Client: My target is YtcD, a putative bacterial HTH-type transcriptional regulator: MTQQERSMFNCPVEATLSLIGGKYKPIILWHLIKEPLHYMELQRLIPGATPKMLSQQLRGLETSGMISREVIPEKPPRTIYSLTEFGTSIIPVLDVMCTWGTDYLNGLNVKTPCQKQERG

The starting nanobody is: QVQLQESGGGLVQTGGSLRLSCKASGRPIIRFVMAWSRQAPGKQREFVASIRPAGIITYYSGSVKGRFTVSRDNAKETVYLQMNDLKPEDSAVYYCAAGPPGGYGRSVEDYDYWGRGTQVTVSS

Modelled complex:
Amino acid sequence: MTQQERSMFNCPVEATLSLIGGKYKPIILWHLIKEPLHYMELQRLIPGATPKMLSQQLRGLETSGMISREVIPEKPPRTIYSLTEFGTSIIPVLDVMCTWGTDYLNGLNVKTPCQKQERG
Amino acid sequence: QVQLQESGGGLVQTGGSLRLSCKASGRPIIRFVMAWSRQAPGKQREFVASIRPAGIITYYSGSVKGRFTVSRDNAKETVYLQMNDLKPEDSAVYYCAAGPPGGYGRSVEDYDYWGRGTQVTVSS
């Protein structure tokens, strides 16, 4: 990518989307906030993603430096994914997306498995 | 593994102000909803205030809303509680807490890590 190509983002939001845009990238990052997860844990948490789609999204996040992958030498070997320091820096954006989405869904009287309901 | 250390407690007269600090170590606080709770003698620990990772969204108990302000400095790994217009009923041990951002963070049960507390005493 040339210096000129790197400077052609028309909007800072476009730069953000270049890192976390995609069907499942923000969702993967969200689940990694609490702790590192191995591949099958992520697949269970995101059942709507095919294995091919999940692998593609994980590879994209790894290439962009948002997550790291570690191979654990077990039998069979396991991969563990973690937020990098760069990936950790986007947590405030993910948090605002979550709170906005929660408010939106509450307005539609819709509940998700990922959200605790507040009790009065 | 998060360690939380509160400071800034003390004795103050009714109508006075105090600022509590909570220094964190271990894991970056950007990963957590941070909160303050308090416990007076003979009472259960009660939620006071919380602040989400971005530092924009805050929640307060009804008894402190309008008088207390929670804030955070993620770069310094520190959370603050500014307490104004203090009343004798605010006297308690104040605790800093950290928990995952998956819920609203308005209940003491939402928090995994707790500090040792700092005493605040408000005299009449």
């Amino acid at each position: 990518m040339t210096q000129q190509e790197r400077s052609m983002f028309n909007c800072p939001v476009e730069a953000t989307l270049s890192l976390i845009g995609g069907k499942y990238k923000p969702i993967i990052l969200w689940h990694l906030i609490k702790e590192p997860l191995h591949y099958m844990e992520l697949q269970r948490l995101i059942p709507g993603a095919t294995p091919k789609m999940l692998s593609q999204q994980l590879r994209g996040l790894e290439t962009s430096g948002m997550i790291s992958r570690e191979v654990i030498p077990e039998k069979p070997p396991r991969t563990i994914y973690s937020l990098t320091e760069f990936g950790t820096s986007i947590i405030p954006v993910l948090d605002v997306m979550c709170t906005w989405g929660t408010d939106y869904l509450n307005g539609l009287n819709v509940k998700t498995p990922c959200q605790k309901q507040e009790r009065g | 593994q998060v360690q939380l250390q509160e400071s800034g407690g003390g004795l103050v007269q009714t109508g006075g102000s105090l600022r509590l600090s909570c220094k964190a170590s271990g894991r970056p606080i950007i990963r957590f909803v941070m909160a303050w709770s308090r416990q007076a003698p003979g009472k259960q620990r009660e939620f006071v205030a919380s602040i989400r990772p971005a530092g924009i969204i805050t929640y307060y108990s009804g008894s402190v809303k309008g008088r207390f302000t929670v804030s955070r400095d993620n770069a310094k790994e520190t959370v603050y509680l500014q307490m104004n217009d203090l009343k004798p009923e605010d006297s308690a041990v104040y605790y800093c807490a950290a928990g995952p951002p998956g819920g609203y963070g308005r209940s003491v049960e939402d928090y995994d890590y707790w500090g040792r507390g700092t005493q605040v005493t408000v005299s009449s």

How does it sit?

Consultant: All structures and binding outcomes here are computed, not measured. Numbering is sequential along each chain, without an antibody scheme.

In CDR1, R27 hydrogen-bonds to the backbone of target K34, I30 rests on I91 and P92, and R31 hydrogen-bonds to T88 and the backbone of L32 and I33. In CDR2, R52 forms a salt bridge with target D95, while P53, A54 and I57 line the helix from I91 to T99. In CDR3, P101 meets target W30 and I33, and Y104 reaches T102, N106 and E118. This is our first template, meaning the best design so far.

Client: What's the verdict on R27E?

Consultant: Unfavourable, with weaker predicted binding. Glutamate cannot replace arginine as a hydrogen-bond donor to the backbone of target K34, and it finds no lasting alternative contact.

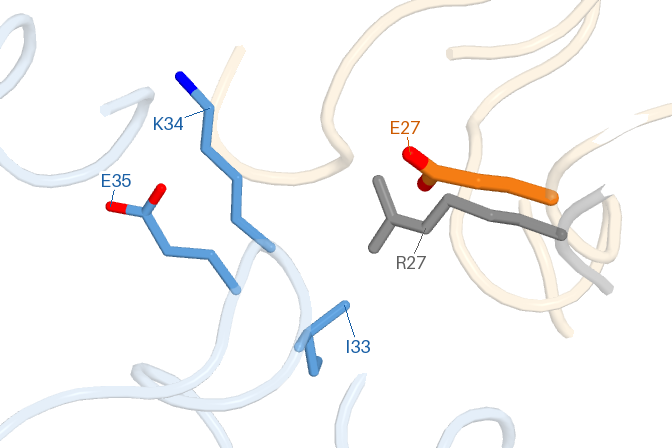
R27E near target I33, K34 and E35, with the old side chain gray, the new one orange and target residues blue. In every panel, a dashed line is a polar contact in that particular model; the text counts only contacts that most of the models share.

Client: Should I prioritize G102W?

Consultant: Yes, predicted binding rises. The CDR3 glycine only grazes target W30 and C114, whereas tryptophan lies against W30 and K34, probably adding useful buried surface. This mutant becomes the template.

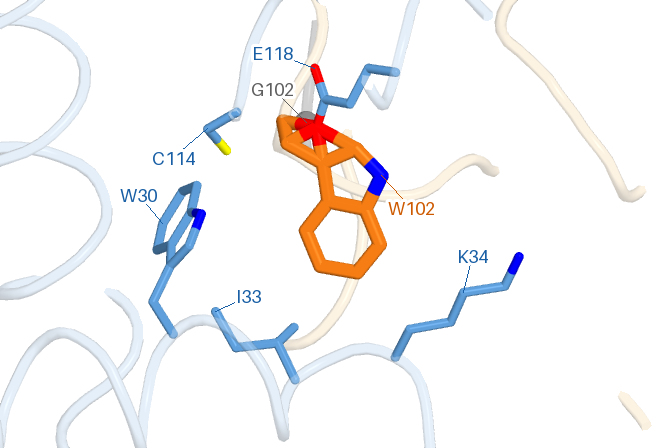
G102W with target W30, K34 and C114.

Client: If R31V were the only change, would binding stay the same?

Consultant: No, it is predicted to fall sharply. Valine touches target I33, T88 and I91, but loses arginine's hydrogen bonds to T88 and the I33 backbone. Nonpolar contact seems a poor substitute.

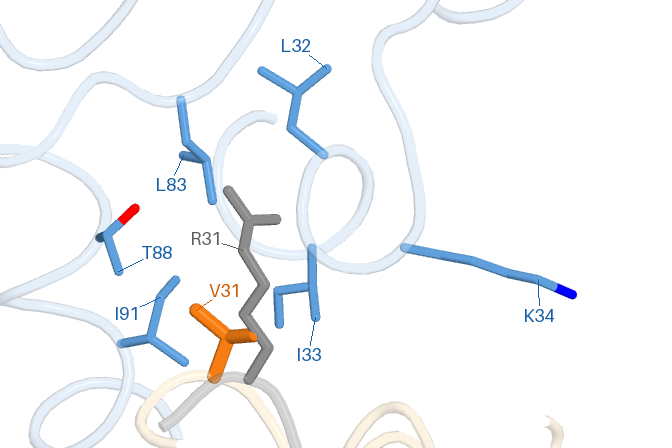
R31V with target I33, T88 and I91.

Client: What's the verdict on I57V?

Consultant: Favourable: modelled binding improves, and the template takes on V57. Both side chains rest on target T99, and binder P53 loses its contact with I91, so the contacts don't explain the gain.

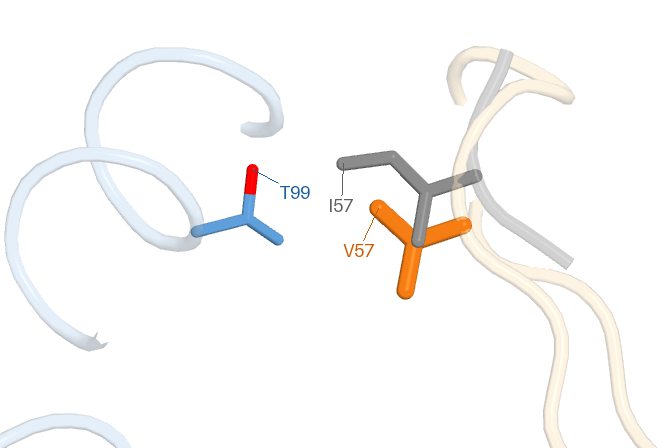
I57V beside target T99.

Client: Does D112W deserve priority?

Consultant: No, expected binding falls. In the template, this CDR3 aspartate forms a salt bridge with target K34. Tryptophan still touches the lysine, but apparently doesn't make up for the lost charge pairing.

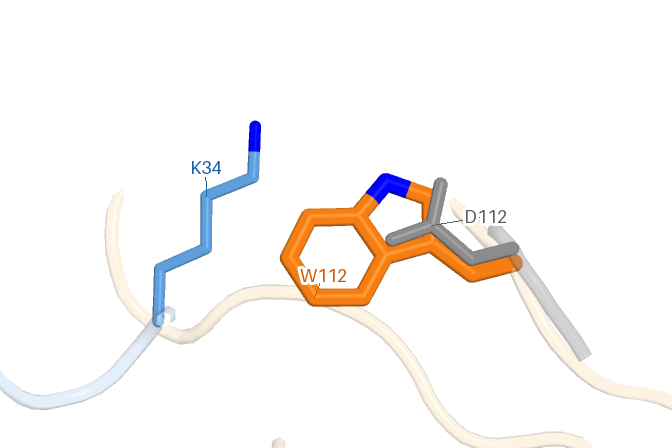
D112W beside target K34.

Client: Would binding be unchanged with R52N alone?

Consultant: No, the prediction is far weaker. Arginine pairs with target D95 and leans on T99, and the shorter, neutral asparagine cannot make that salt bridge. This is a likely cause, though the mutant cannot be placed reliably on the target.

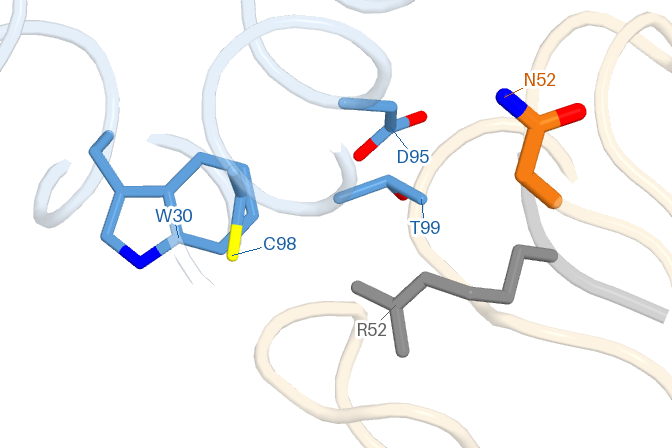
R52N with target D95 and T99.

Client: How does Y104N fare?

Consultant: Neutral: computed binding is about the same. In this template the tyrosine lies against target Q115, while asparagine has no stable partner, suggesting that contact is dispensable. The template keeps Y104.

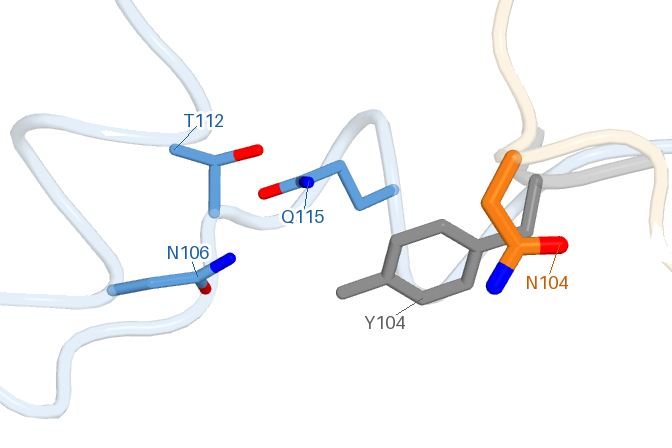
Y104N with target N106, T112 and Q115.

Client: Should I put R31Q high on my list?

Consultant: No, predicted binding drops steeply. Glutamine only brushes target I33, T88 and I91, without arginine's hydrogen bonds. Binder R27 and D112 also lose their links to target K34. Polarity without arginine's reach and charge appears insufficient.

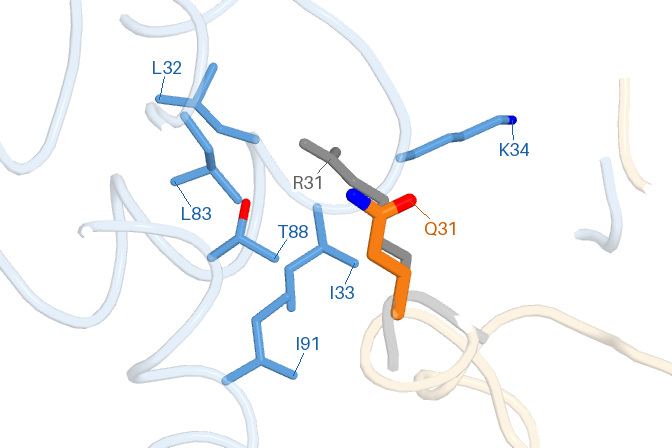
R31Q with target I33, K34, T88 and I91.

Client: With only V57Q, would binding hold?

Consultant: Yes, it is expected to stay about level. Glutamine makes scant contact with target T99, where valine sits closely, so snug packing here seems optional. V57 stays.

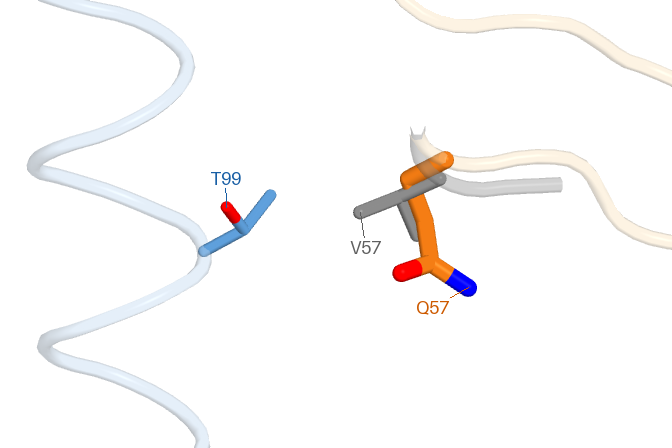
V57Q beside target T99.

Client: What's the verdict on R31H, I56L and G103K together?

Consultant: Very unfavourable, with much weaker modelled binding. Histidine keeps the backbone hydrogen bond to target I33 and touches I33 and I91, but loses the bond to T88. Binder position 56 skims target V96 either way, and 103 has no consistent contact. Losing R31 is the likeliest cause, given the earlier mutants, but these mutations aren't separated.

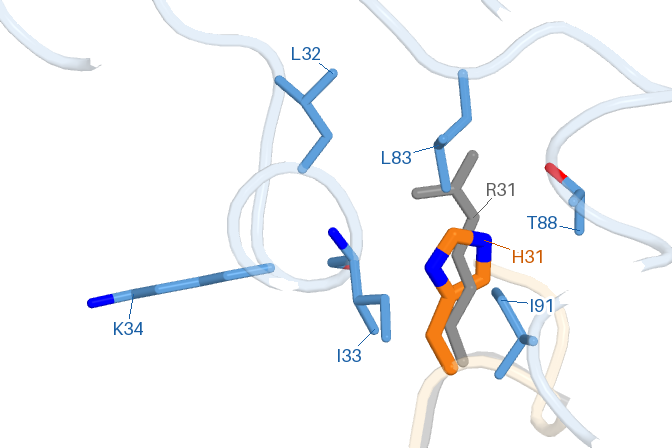
R31H with target I33, T88 and I91.

Client: Should I prioritize W102Q?

Consultant: No particular reason to; predicted binding hardly moves. Glutamine stays against target W30 and hydrogen-bonds to its backbone, perhaps offsetting the loss of K34 contacts from binder positions 102 and 112. A ring therefore seems optional, although the template retains W102.

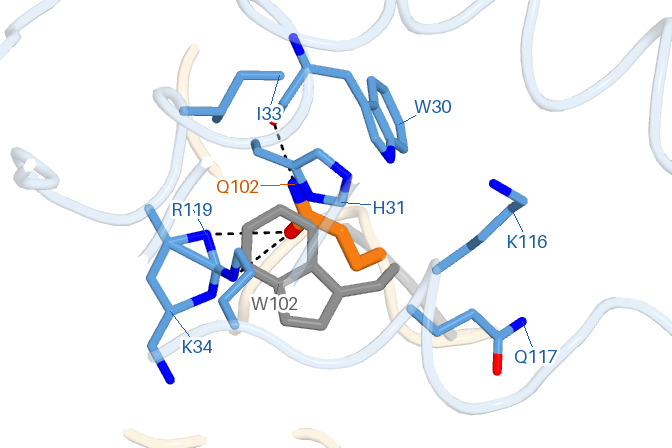
W102Q with target W30 and K34.

Client: If A54S were the only difference, would binding remain the same?

Consultant: No, it is computed to decrease. Serine keeps the contact with target P92 and the hydrogen bond from its own backbone to D95, but loses alanine's packing against D95. A hydroxyl may suit this close fit poorly.

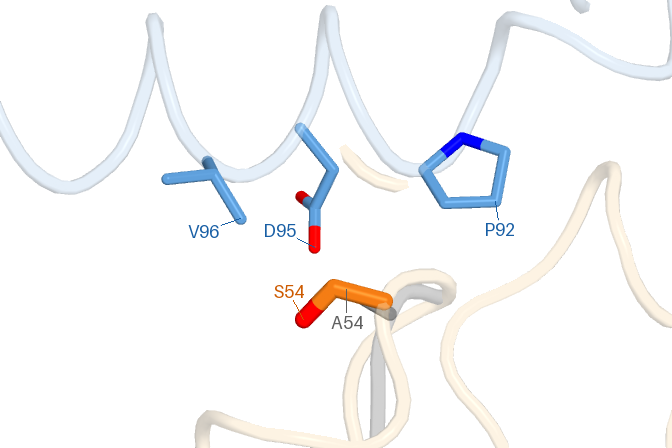
A54S with target P92, D95 and V96.

Client: What about P53S, P101D and G103S combined?

Consultant: Strongly unfavourable: predicted binding is far weaker, with no dependable placement on the target. In the template, P53 rests on target D95, P101 lies against W30 and I33, and G103 has no regular partner. Removing rigid prolines and putting charge beside a nonpolar patch could both hurt, but no single mutation can be blamed.

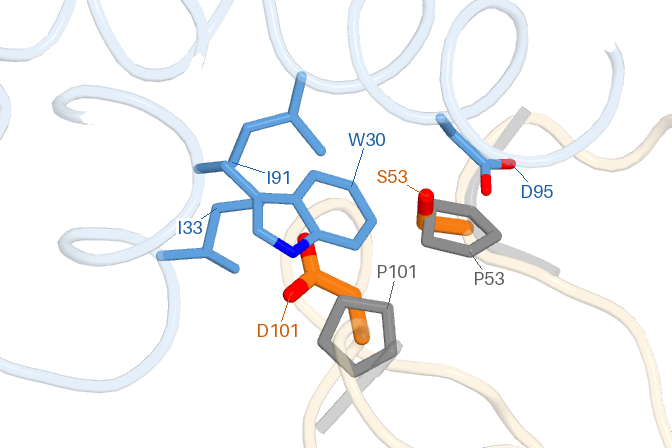
P101D and P53S, laid onto the earlier design's pose, with target W30, I33, I91 and D95.

Client: Should I prioritize the mutant with F32Y, P100Y and W102F?

Consultant: Yes, expected binding rises, and all three enter the template. Where P100 meets only target K34, tyrosine also covers I33. F102 keeps tryptophan's contacts with target W30 and K34 and adds I33. Binder position 32 makes no persistent contact either way. Broader coverage of this patch may outweigh losing the D112 salt bridge and R31's packing on I33, but the credit belongs to the set.

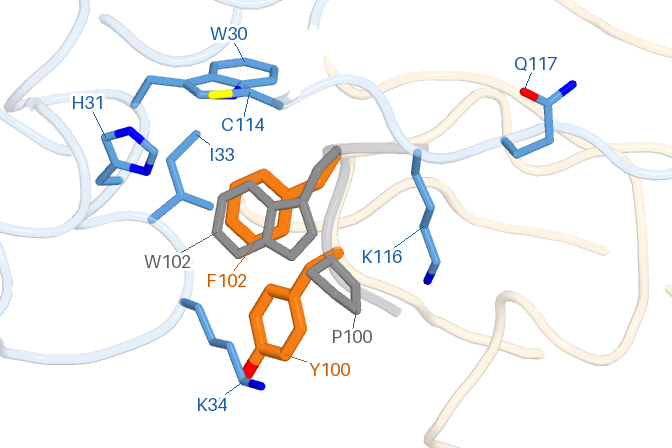
W102F and P100Y with target W30, I33 and K34.

Client: Would A54W alone leave binding as it is?

Consultant: No, a large decrease is predicted. Tryptophan touches target P92 and V96 but gives up the packing and backbone hydrogen bond with D95. Binder I30 also loses target I91, and R52 and V57 lose T99, suggesting that the bulk displaces its neighbours.

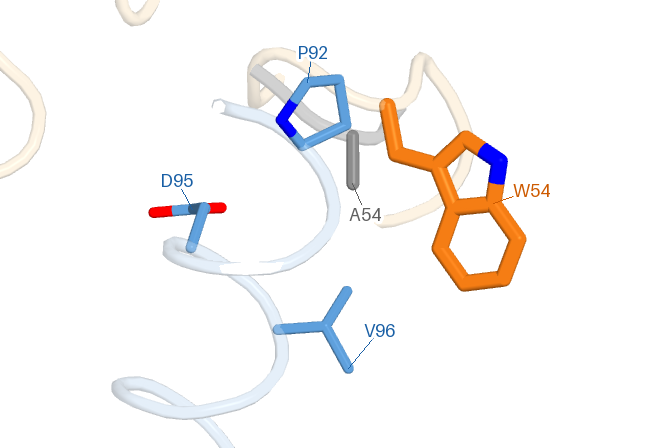
A54W with target P92, D95 and V96.

Client: Which design is best overall?

Consultant: The one carrying F32Y, I57V, P100Y and G102F, predicted to bind far better than the start: QVQLQESGGGLVQTGGSLRLSCKASGRPIIRYVMAWSRQAPGKQREFVASIRPAGIVTYYSGSVKGRFTVSRDNAKETVYLQMNDLKPEDSAVYYCAAGYPFGYGRSVEDYDYWGRGTQVTVSS

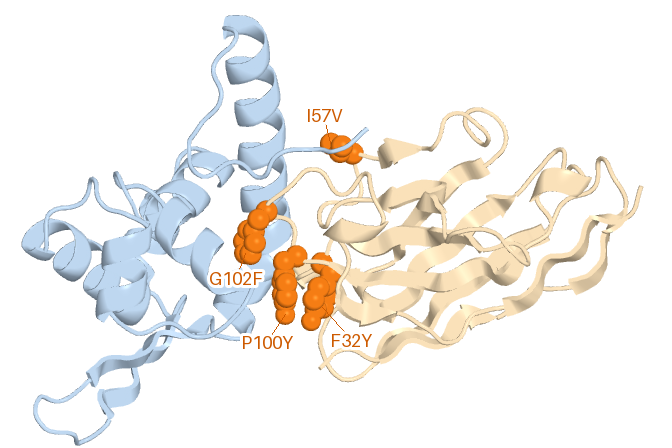
The final complex, with the target pale blue, the binder pale orange and side chains that differ from the start as orange spheres.

Client: So what does this target want from a binder?

Consultant: The predictions favour two arginine anchors: R31, hydrogen-bonding to target T88 and the I33 backbone, and R52, pairing with target D95. They prefer a small alanine at binder position 54, against target P92 and D95, and valine over isoleucine at 57, where glutamine also serves.

In CDR3 they favour covering target W30, I33 and K34, as Y100, P101 and F102 do together. Position 102 does better with a substantial side chain than with glycine, though it need not be aromatic.

They argue against replacing either anchor, enlarging A54, putting glutamate at 27, trading D112 for tryptophan while it pairs with target K34, or swapping both interface prolines, P53 and P101, for polar or charged residues.